# Reshaping a nanobody against a cupin protein

The target is a cupin domain-containing protein from Pseudomonadaceae, and the sequence shown may be just one domain of it.

Target: MITYSSANKDDELVYIGSPESLGATTLSETEIKLYARLDLGGGEAPLTTGLFEVTKGRFRFTYPFSELATLIEGEIEITDESGNSVTYEGGDGRSWFIRKGATVIWDVKSEKARKSFFSATTDI

The binder is a 125-residue nanobody, numbered sequentially rather than by an antibody scheme.

Starting nanobody: QVQLQESGGGLVQAGGSLRLSCAASGRTSYLTNMGWFRQAPGKEREFVAAIDLKSGSTKYVDSVKGRFTISRDNSKNTVYLEMNSLKPEDTAVYYCGAGPSIFGFSTKEVSFLYWGQGTQVTVSS

Predicted complex (target, then binder):
Amino acid sequence: MITYSSANKDDELVYIGSPESLGATTLSETEIKLYARLDLGGGEAPLTTGLFEVTKGRFRFTYPFSELATLIEGEIEITDESGNSVTYEGGDGRSWFIRKGATVIWDVKSEKARKSFFSATTDI
Amino acid sequence: QVQLQESGGGLVQAGGSLRLSCAASGRTSYLTNMGWFRQAPGKEREFVAAIDLKSGSTKYVDSVKGRFTISRDNSKNTVYLEMNSLKPEDTAVYYCGAGPSIFGFSTKEVSFLYWGQGTQVTVSS
């Protein structure tokens, strides 16, 4: 059993690249760095879970997987293709679900933001 | 956090064979892909071959299909490139690359975060 909570805000993560490493597009001038800890999956695995962290900036991402995630720390705004935006803050208890194929804009307002996540590559 | 060391390069006659090795050390448990790129003088670095460490799936550039084989030994954190039927056009510095991927099996250079120093392969005609 693996627990994800606010206690994970200080867990050690590993640098995994930039938004372009995931097939996303950086929209801000500031360099965006990505970090993760994979507790299950990665690569061609159908199911992945772990921690993900991103530094301040904006990027566009079309999801190649479906994701359920909860923000542990920081502040982000996620905007969907319809222009609907939601702002999430670490510890507010809210999660998002984004379907495979959806395009969103992430706007990381804090110096960094960290989430726990579960993703699946299966069509749903 | 990850170090990559290539070995096995050298000079070989056209039609000959070489085996390249790339050993990963350091924080290797999160790596999901490893592969080979090459750069000939005056050219851009190009993809050669890669392997997904989770599934064992492989991908190759068309010009090496049937001649080159990538394989892995996960217990040693090492990948190999068996190069057969070598041609003068294969002459290049061969670089081992490795990286994590949260999703999928990418052969794009940006998906490989760690690089070795390169090993020279020279194929004489």

The site on the target includes a strand (V14 to G17), a helical turn (E20 to L22), nearby hydrophobic residues such as L38 and F117, and a loop carrying G42, G43 and E44. The nanobody starts with CDR1 near the strand, CDR2 against E44, and CDR3 spread across the site.

All structures and outcomes here are computed predictions, not laboratory measurements. Each mutant is made from, and compared with, the current lead. Below, residues belong to the nanobody unless marked as the target's.

## 1. F103W/G104H

This CDR3 mutant ranks far lower than the start and has no reliable pose. Originally, F103 rests on target P64, F65 and T121, while G104 hydrogen-bonds backbone to backbone with target G43. Both replacements add bulk, so crowding is plausible.

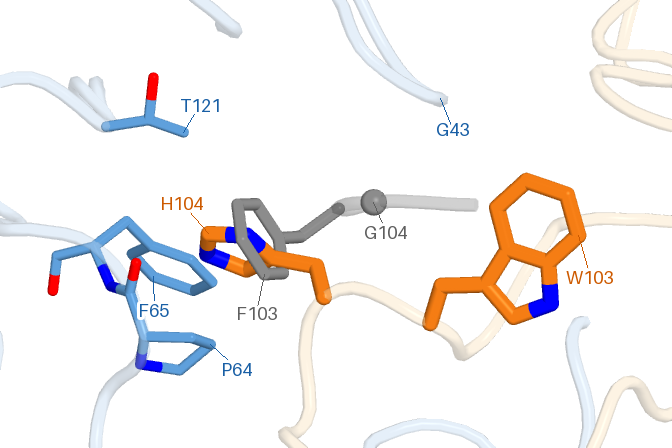
F103W/G104H laid onto the earlier pose near target G43, P64, F65 and T121, with old side chains gray, new ones orange and target residues blue. Only one of the repeated predictions is pictured each time, with dashes for its possible hydrogen bonds; the discussion ignores those that don't recur across predictions.

## 2. D52S/F103Y/S111P

The mutant ranks much worse, and its placement is uncertain. D52S removes an acid beside target E44, F103Y adds a hydroxyl, and S111P constrains CDR3 near target S21. Proline could distort the loop, but the three effects cannot be separated.

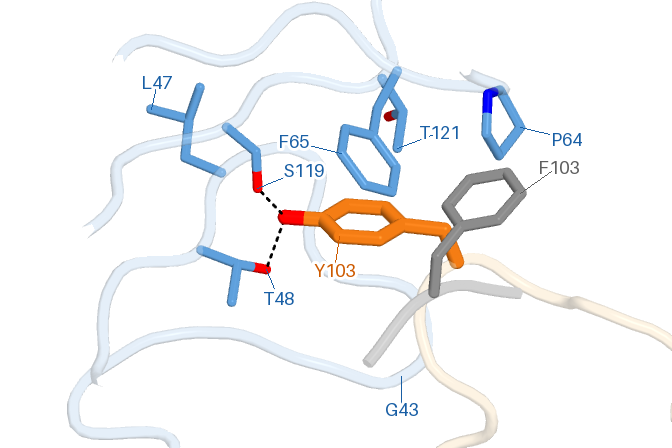
F103Y near target P64, F65 and T121.

## 3. I102Q/F103Q/F105N/V110H

These substitutions rank far lower, with no trustworthy pose. All four make hydrophobic CDR3 positions polar. In the lead, I102 nestles among target I16, L22, A36, F52 and F117, and F105 leans on target E44. Amides are probably poor substitutes for that packing.

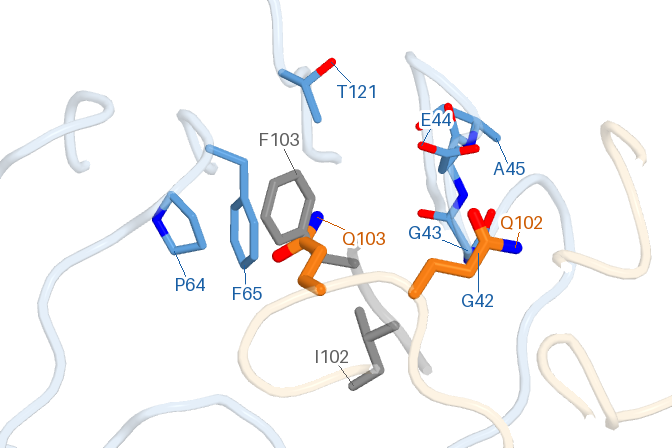
I102Q/F103Q laid onto the earlier pose near target G43, E44, P64 and F65.

## 4. R27M/S55G/G104N/L113F

This combination also ranks much worse and cannot be placed reliably. It removes the side chains behind R27's salt bridge to target E12 and S55's hydrogen bond to target E44. It also enlarges G104, along with L113, which lies on the target strand. Any of these could contribute.

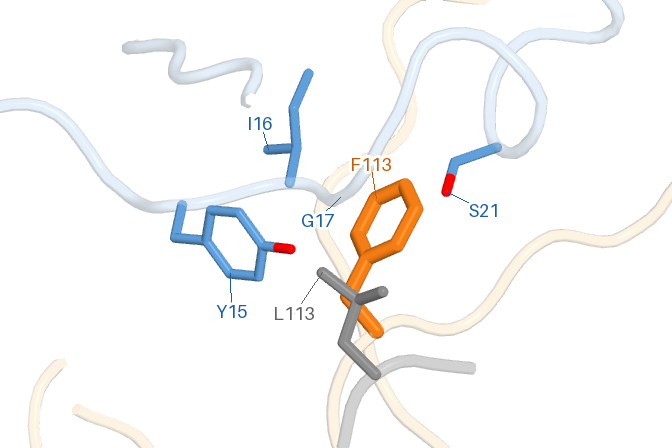
L113F beside target Y15, I16, G17 and S21.

## 5. S57R/F103Y

The pair ranks better and becomes the current lead. In CDR2, serine's hydrogen bond to target E44 gives way to an arginine salt bridge. Y103 keeps the partners phenylalanine had, although I102 loses touch with target I16. Charge pairing is the likelier source of the gain, but neither substitution is tested alone.

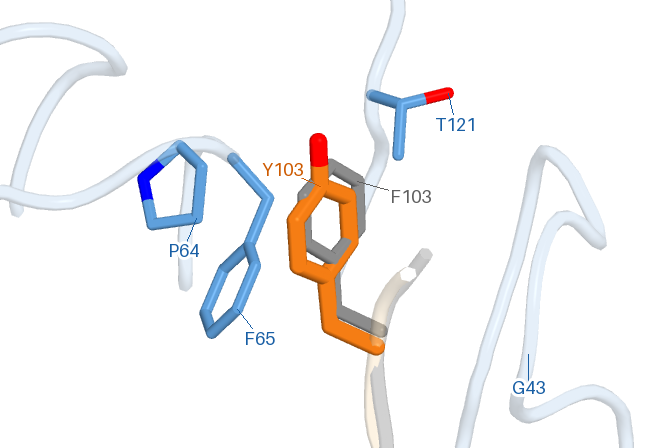
F103Y against target P64, F65 and T121.

## 6. D52S/S101N/K108R/V110A

This mutant ranks higher and takes over as the current lead. S52 hydrogen-bonds to target E44 without aspartate's like charge, and N101 preserves the backbone bond to target G43.

K108 had no stable partner, but R108 hydrogen-bonds to the backbone of target E20 and S21 and lies against target L22 and G23. Arginine's broad, donor-rich tip suits the exposed carbonyls of a helical turn. A110 settles against target E20 and bonds through its backbone to target S21, which valine only grazed. I102 regains target I16, while T32 leaves the target loop.

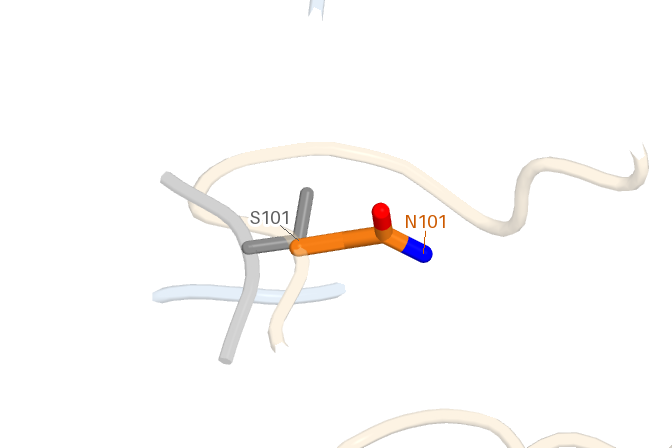
S101N, with no target residue close enough to be drawn.

## 7. Y30K/S52D/A110L

The ranking falls far below the lead's. K30 still touches target V14, but D52 puts a negative charge back beside target E44. L110 keeps its backbone bond yet no longer nestles against target E20. Repulsion and a poorer fit at the helix may both contribute.

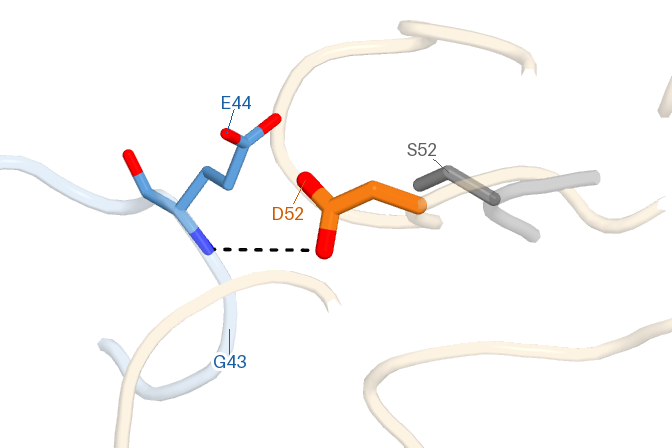
S52D beside target G43 and E44.

## 8. G104N/R108S

Together these rank much lower. N104 retains the backbone bond to target G43, but S108 loses arginine's hold on the target helix. S111's bond to target S21 and S52's to target E44 also disappear. Serine is probably too short, though asparagine may share the blame.

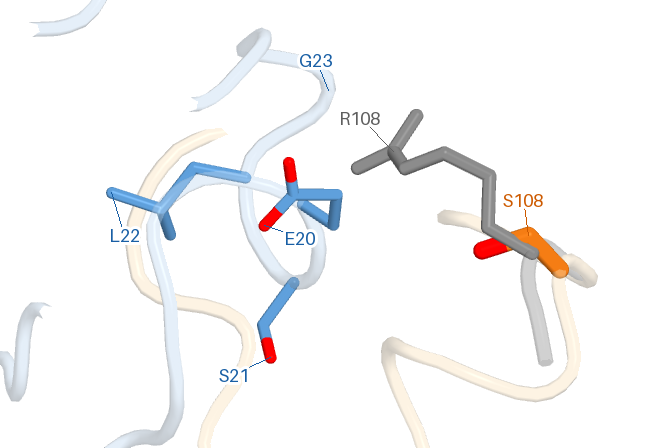
R108S near target E20, S21, L22 and G23.

## 9. G104K/R108K/S111G/Y114M

This mutant ranks far worse, without a dependable pose. Lysine keeps the charge at 108 but offers fewer hydrogen-bond donors, and G111 drops the hydroxyl near target S21. Y114 only skimmed target Y15. Every replacement of G104 so far accompanies a large drop, suggesting a need for glycine, although it never changes alone.

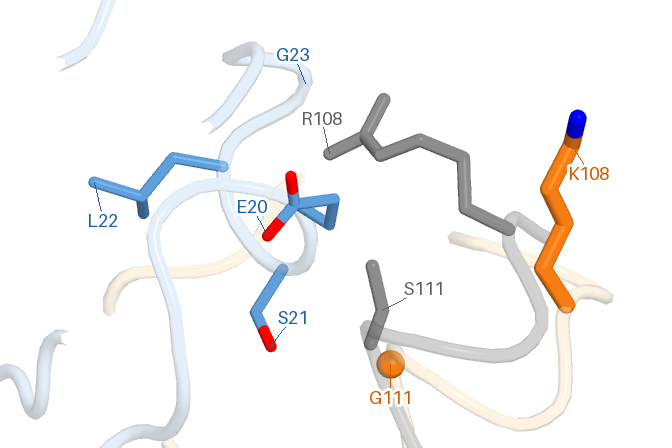
R108K/S111G near target E20, S21, L22 and G23.

## 10. R27L/Y30D/F105M

The mutant ranks lower. In CDR1, L27 loses the salt bridge to target E12, and D30 hardly reaches target V14, a hydrophobic partner ill suited to an acid. M105 trades packing against target E44 for a backbone hydrogen bond. I102, Y103 and R108 also shed contacts, so the cost may be spread out.

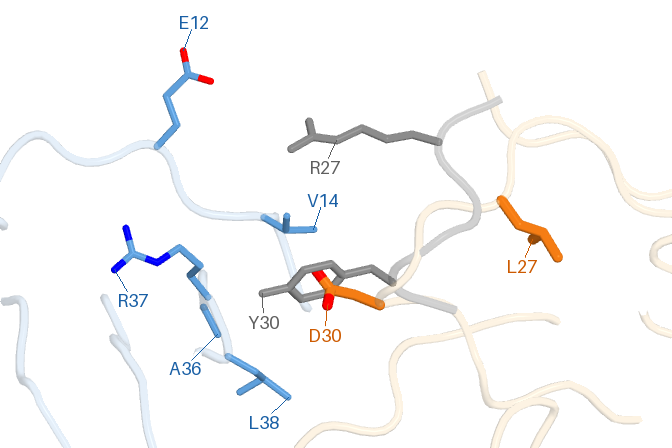
R27L/Y30D near target E12, V14 and L38.

## 11. T32D/N33T/K54S

These substitutions rank better, giving a new current lead. D32 meets target G43, where threonine had no lasting contact. Position 33 stays off the target, and S54 merely brushes the target loop, as lysine did.

Larger shifts occur elsewhere. Y103 leaves target P64 to lie against target I16 and hydrogen-bond to its backbone. R57 adds packing on target E44, while S52 loses its bond there and I102 lets go of target L22. The benefit may be indirect, since the substituted residues' own contacts explain little.

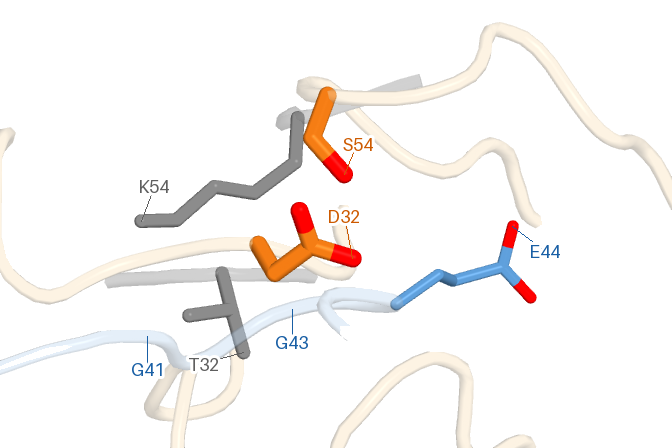
T32D/K54S beside target G41, G43 and E44.

## 12. S52R/N101P

The pair ranks far lower. R52 does form a salt bridge with target E44, and P101 keeps the bond to target G43 while shifting from target G42 to L38. However, D32 loses target G43, I102 loses target L38, and Y103 loses its bond to target I16. The added salt bridge apparently cannot offset the rearrangement.

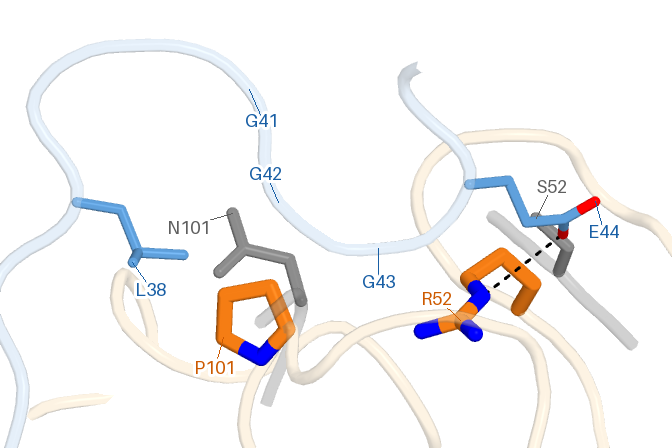
S52R/N101P near target L38, G42, G43 and E44.

## 13. S55K/R108V/S111K

This mutant ranks much worse. K55 rests against target E44 without a salt bridge, giving up serine's hydrogen bond. V108 loses the target helix, K111 no longer bonds to target S21, and Y103 leaves target I16. Well-placed hydrogen bonds seem to matter more here than added positive charge.

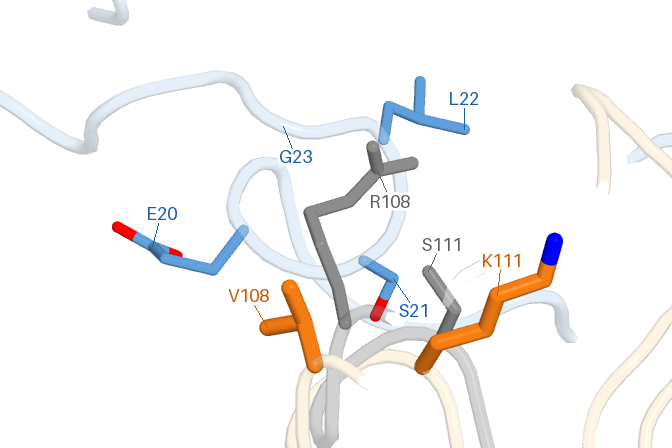
R108V/S111K near target E20, S21, L22 and G23.

## 14. R57S/Y103H/A110V

The result ranks far below the lead. S57 offers target E44 a hydrogen bond in place of the salt bridge. H103 abandons target I16, S21 and L22 for target T48 and F65, perhaps because it lacks tyrosine's reach. V110 keeps alanine's contacts, which points toward the other substitutions.

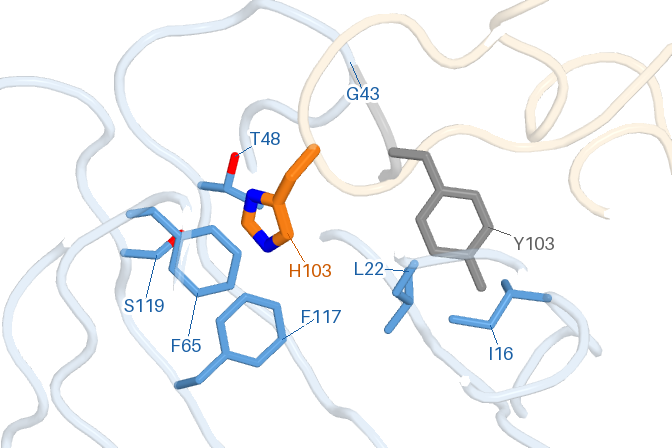
Y103H among target I16, L22, T48 and F65.

## 15. D32T/R57S/N101S/Y103F

Restoring these starting residues ranks worse. T32 loses target G43, S57 scarcely reaches target E44, and S101 keeps its backbone bond but loses target G42. Lacking a hydroxyl, F103 makes no bond to target I16 and lies against target L22, F61, P64 and F65. The drop fits roles for R57 and Y103 without isolating either.

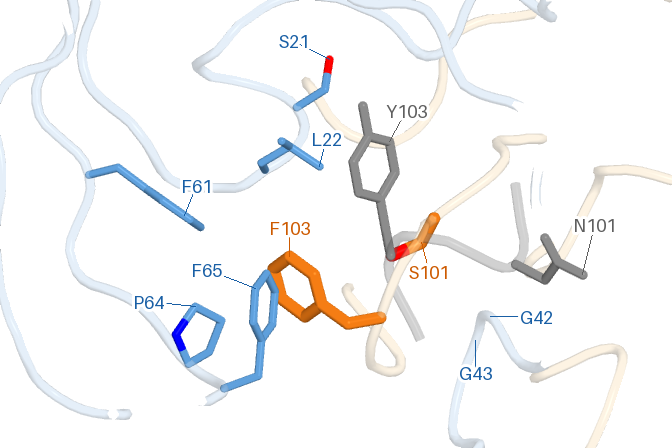
N101S/Y103F near target L22, G43, P64 and F65.

## The resulting design

Mutant 11 is the best overall. It carries T32D/N33T/D52S/K54S/S57R/S101N/F103Y/K108R/V110A, ranks far higher than the start, and has a confidently predicted interface.

Final nanobody: QVQLQESGGGLVQAGGSLRLSCAASGRTSYLDTMGWFRQAPGKEREFVAAISLSSGRTKYVDSVKGRFTISRDNSKNTVYLEMNSLKPEDTAVYYCGAGPNIYGFSTREASFLYWGQGTQVTVSS

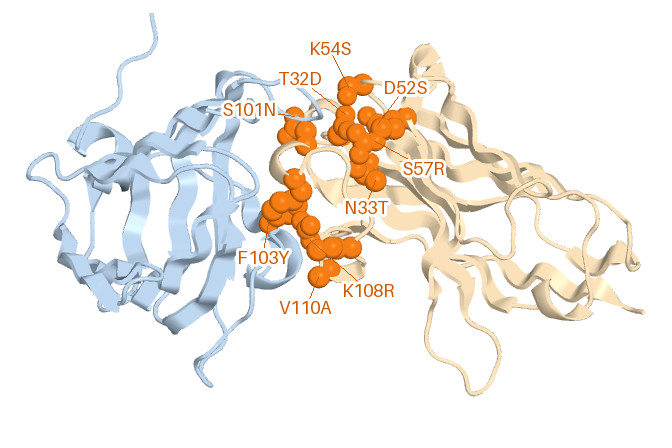
The final complex, with the target pale blue, the nanobody pale orange and side chains that differ from the start as orange spheres.

## What this target wants

Because substitutions always come in groups, these preferences are inferences. Along the target strand, the predictions favor hydrophobic cover: Y30 on target V14, and P100, I102 and L113 on target I16. Tyrosine at 103 adds both packing and a hydrogen bond to that residue's backbone.

At the target helix, they favor arginine at 108 to reach the backbone, with small neighbors, A110 and S111, bonding to target S21. At the target loop, they favor R57 and S55 as polar partners for target E44, F105 lying against it, and D32 and N101 beside target G43. Position 52 fares best small and neutral.

The predictions argue against replacing G104, giving up R108, putting either charge at 52, or making CDR3's hydrophobic residues polar all at once.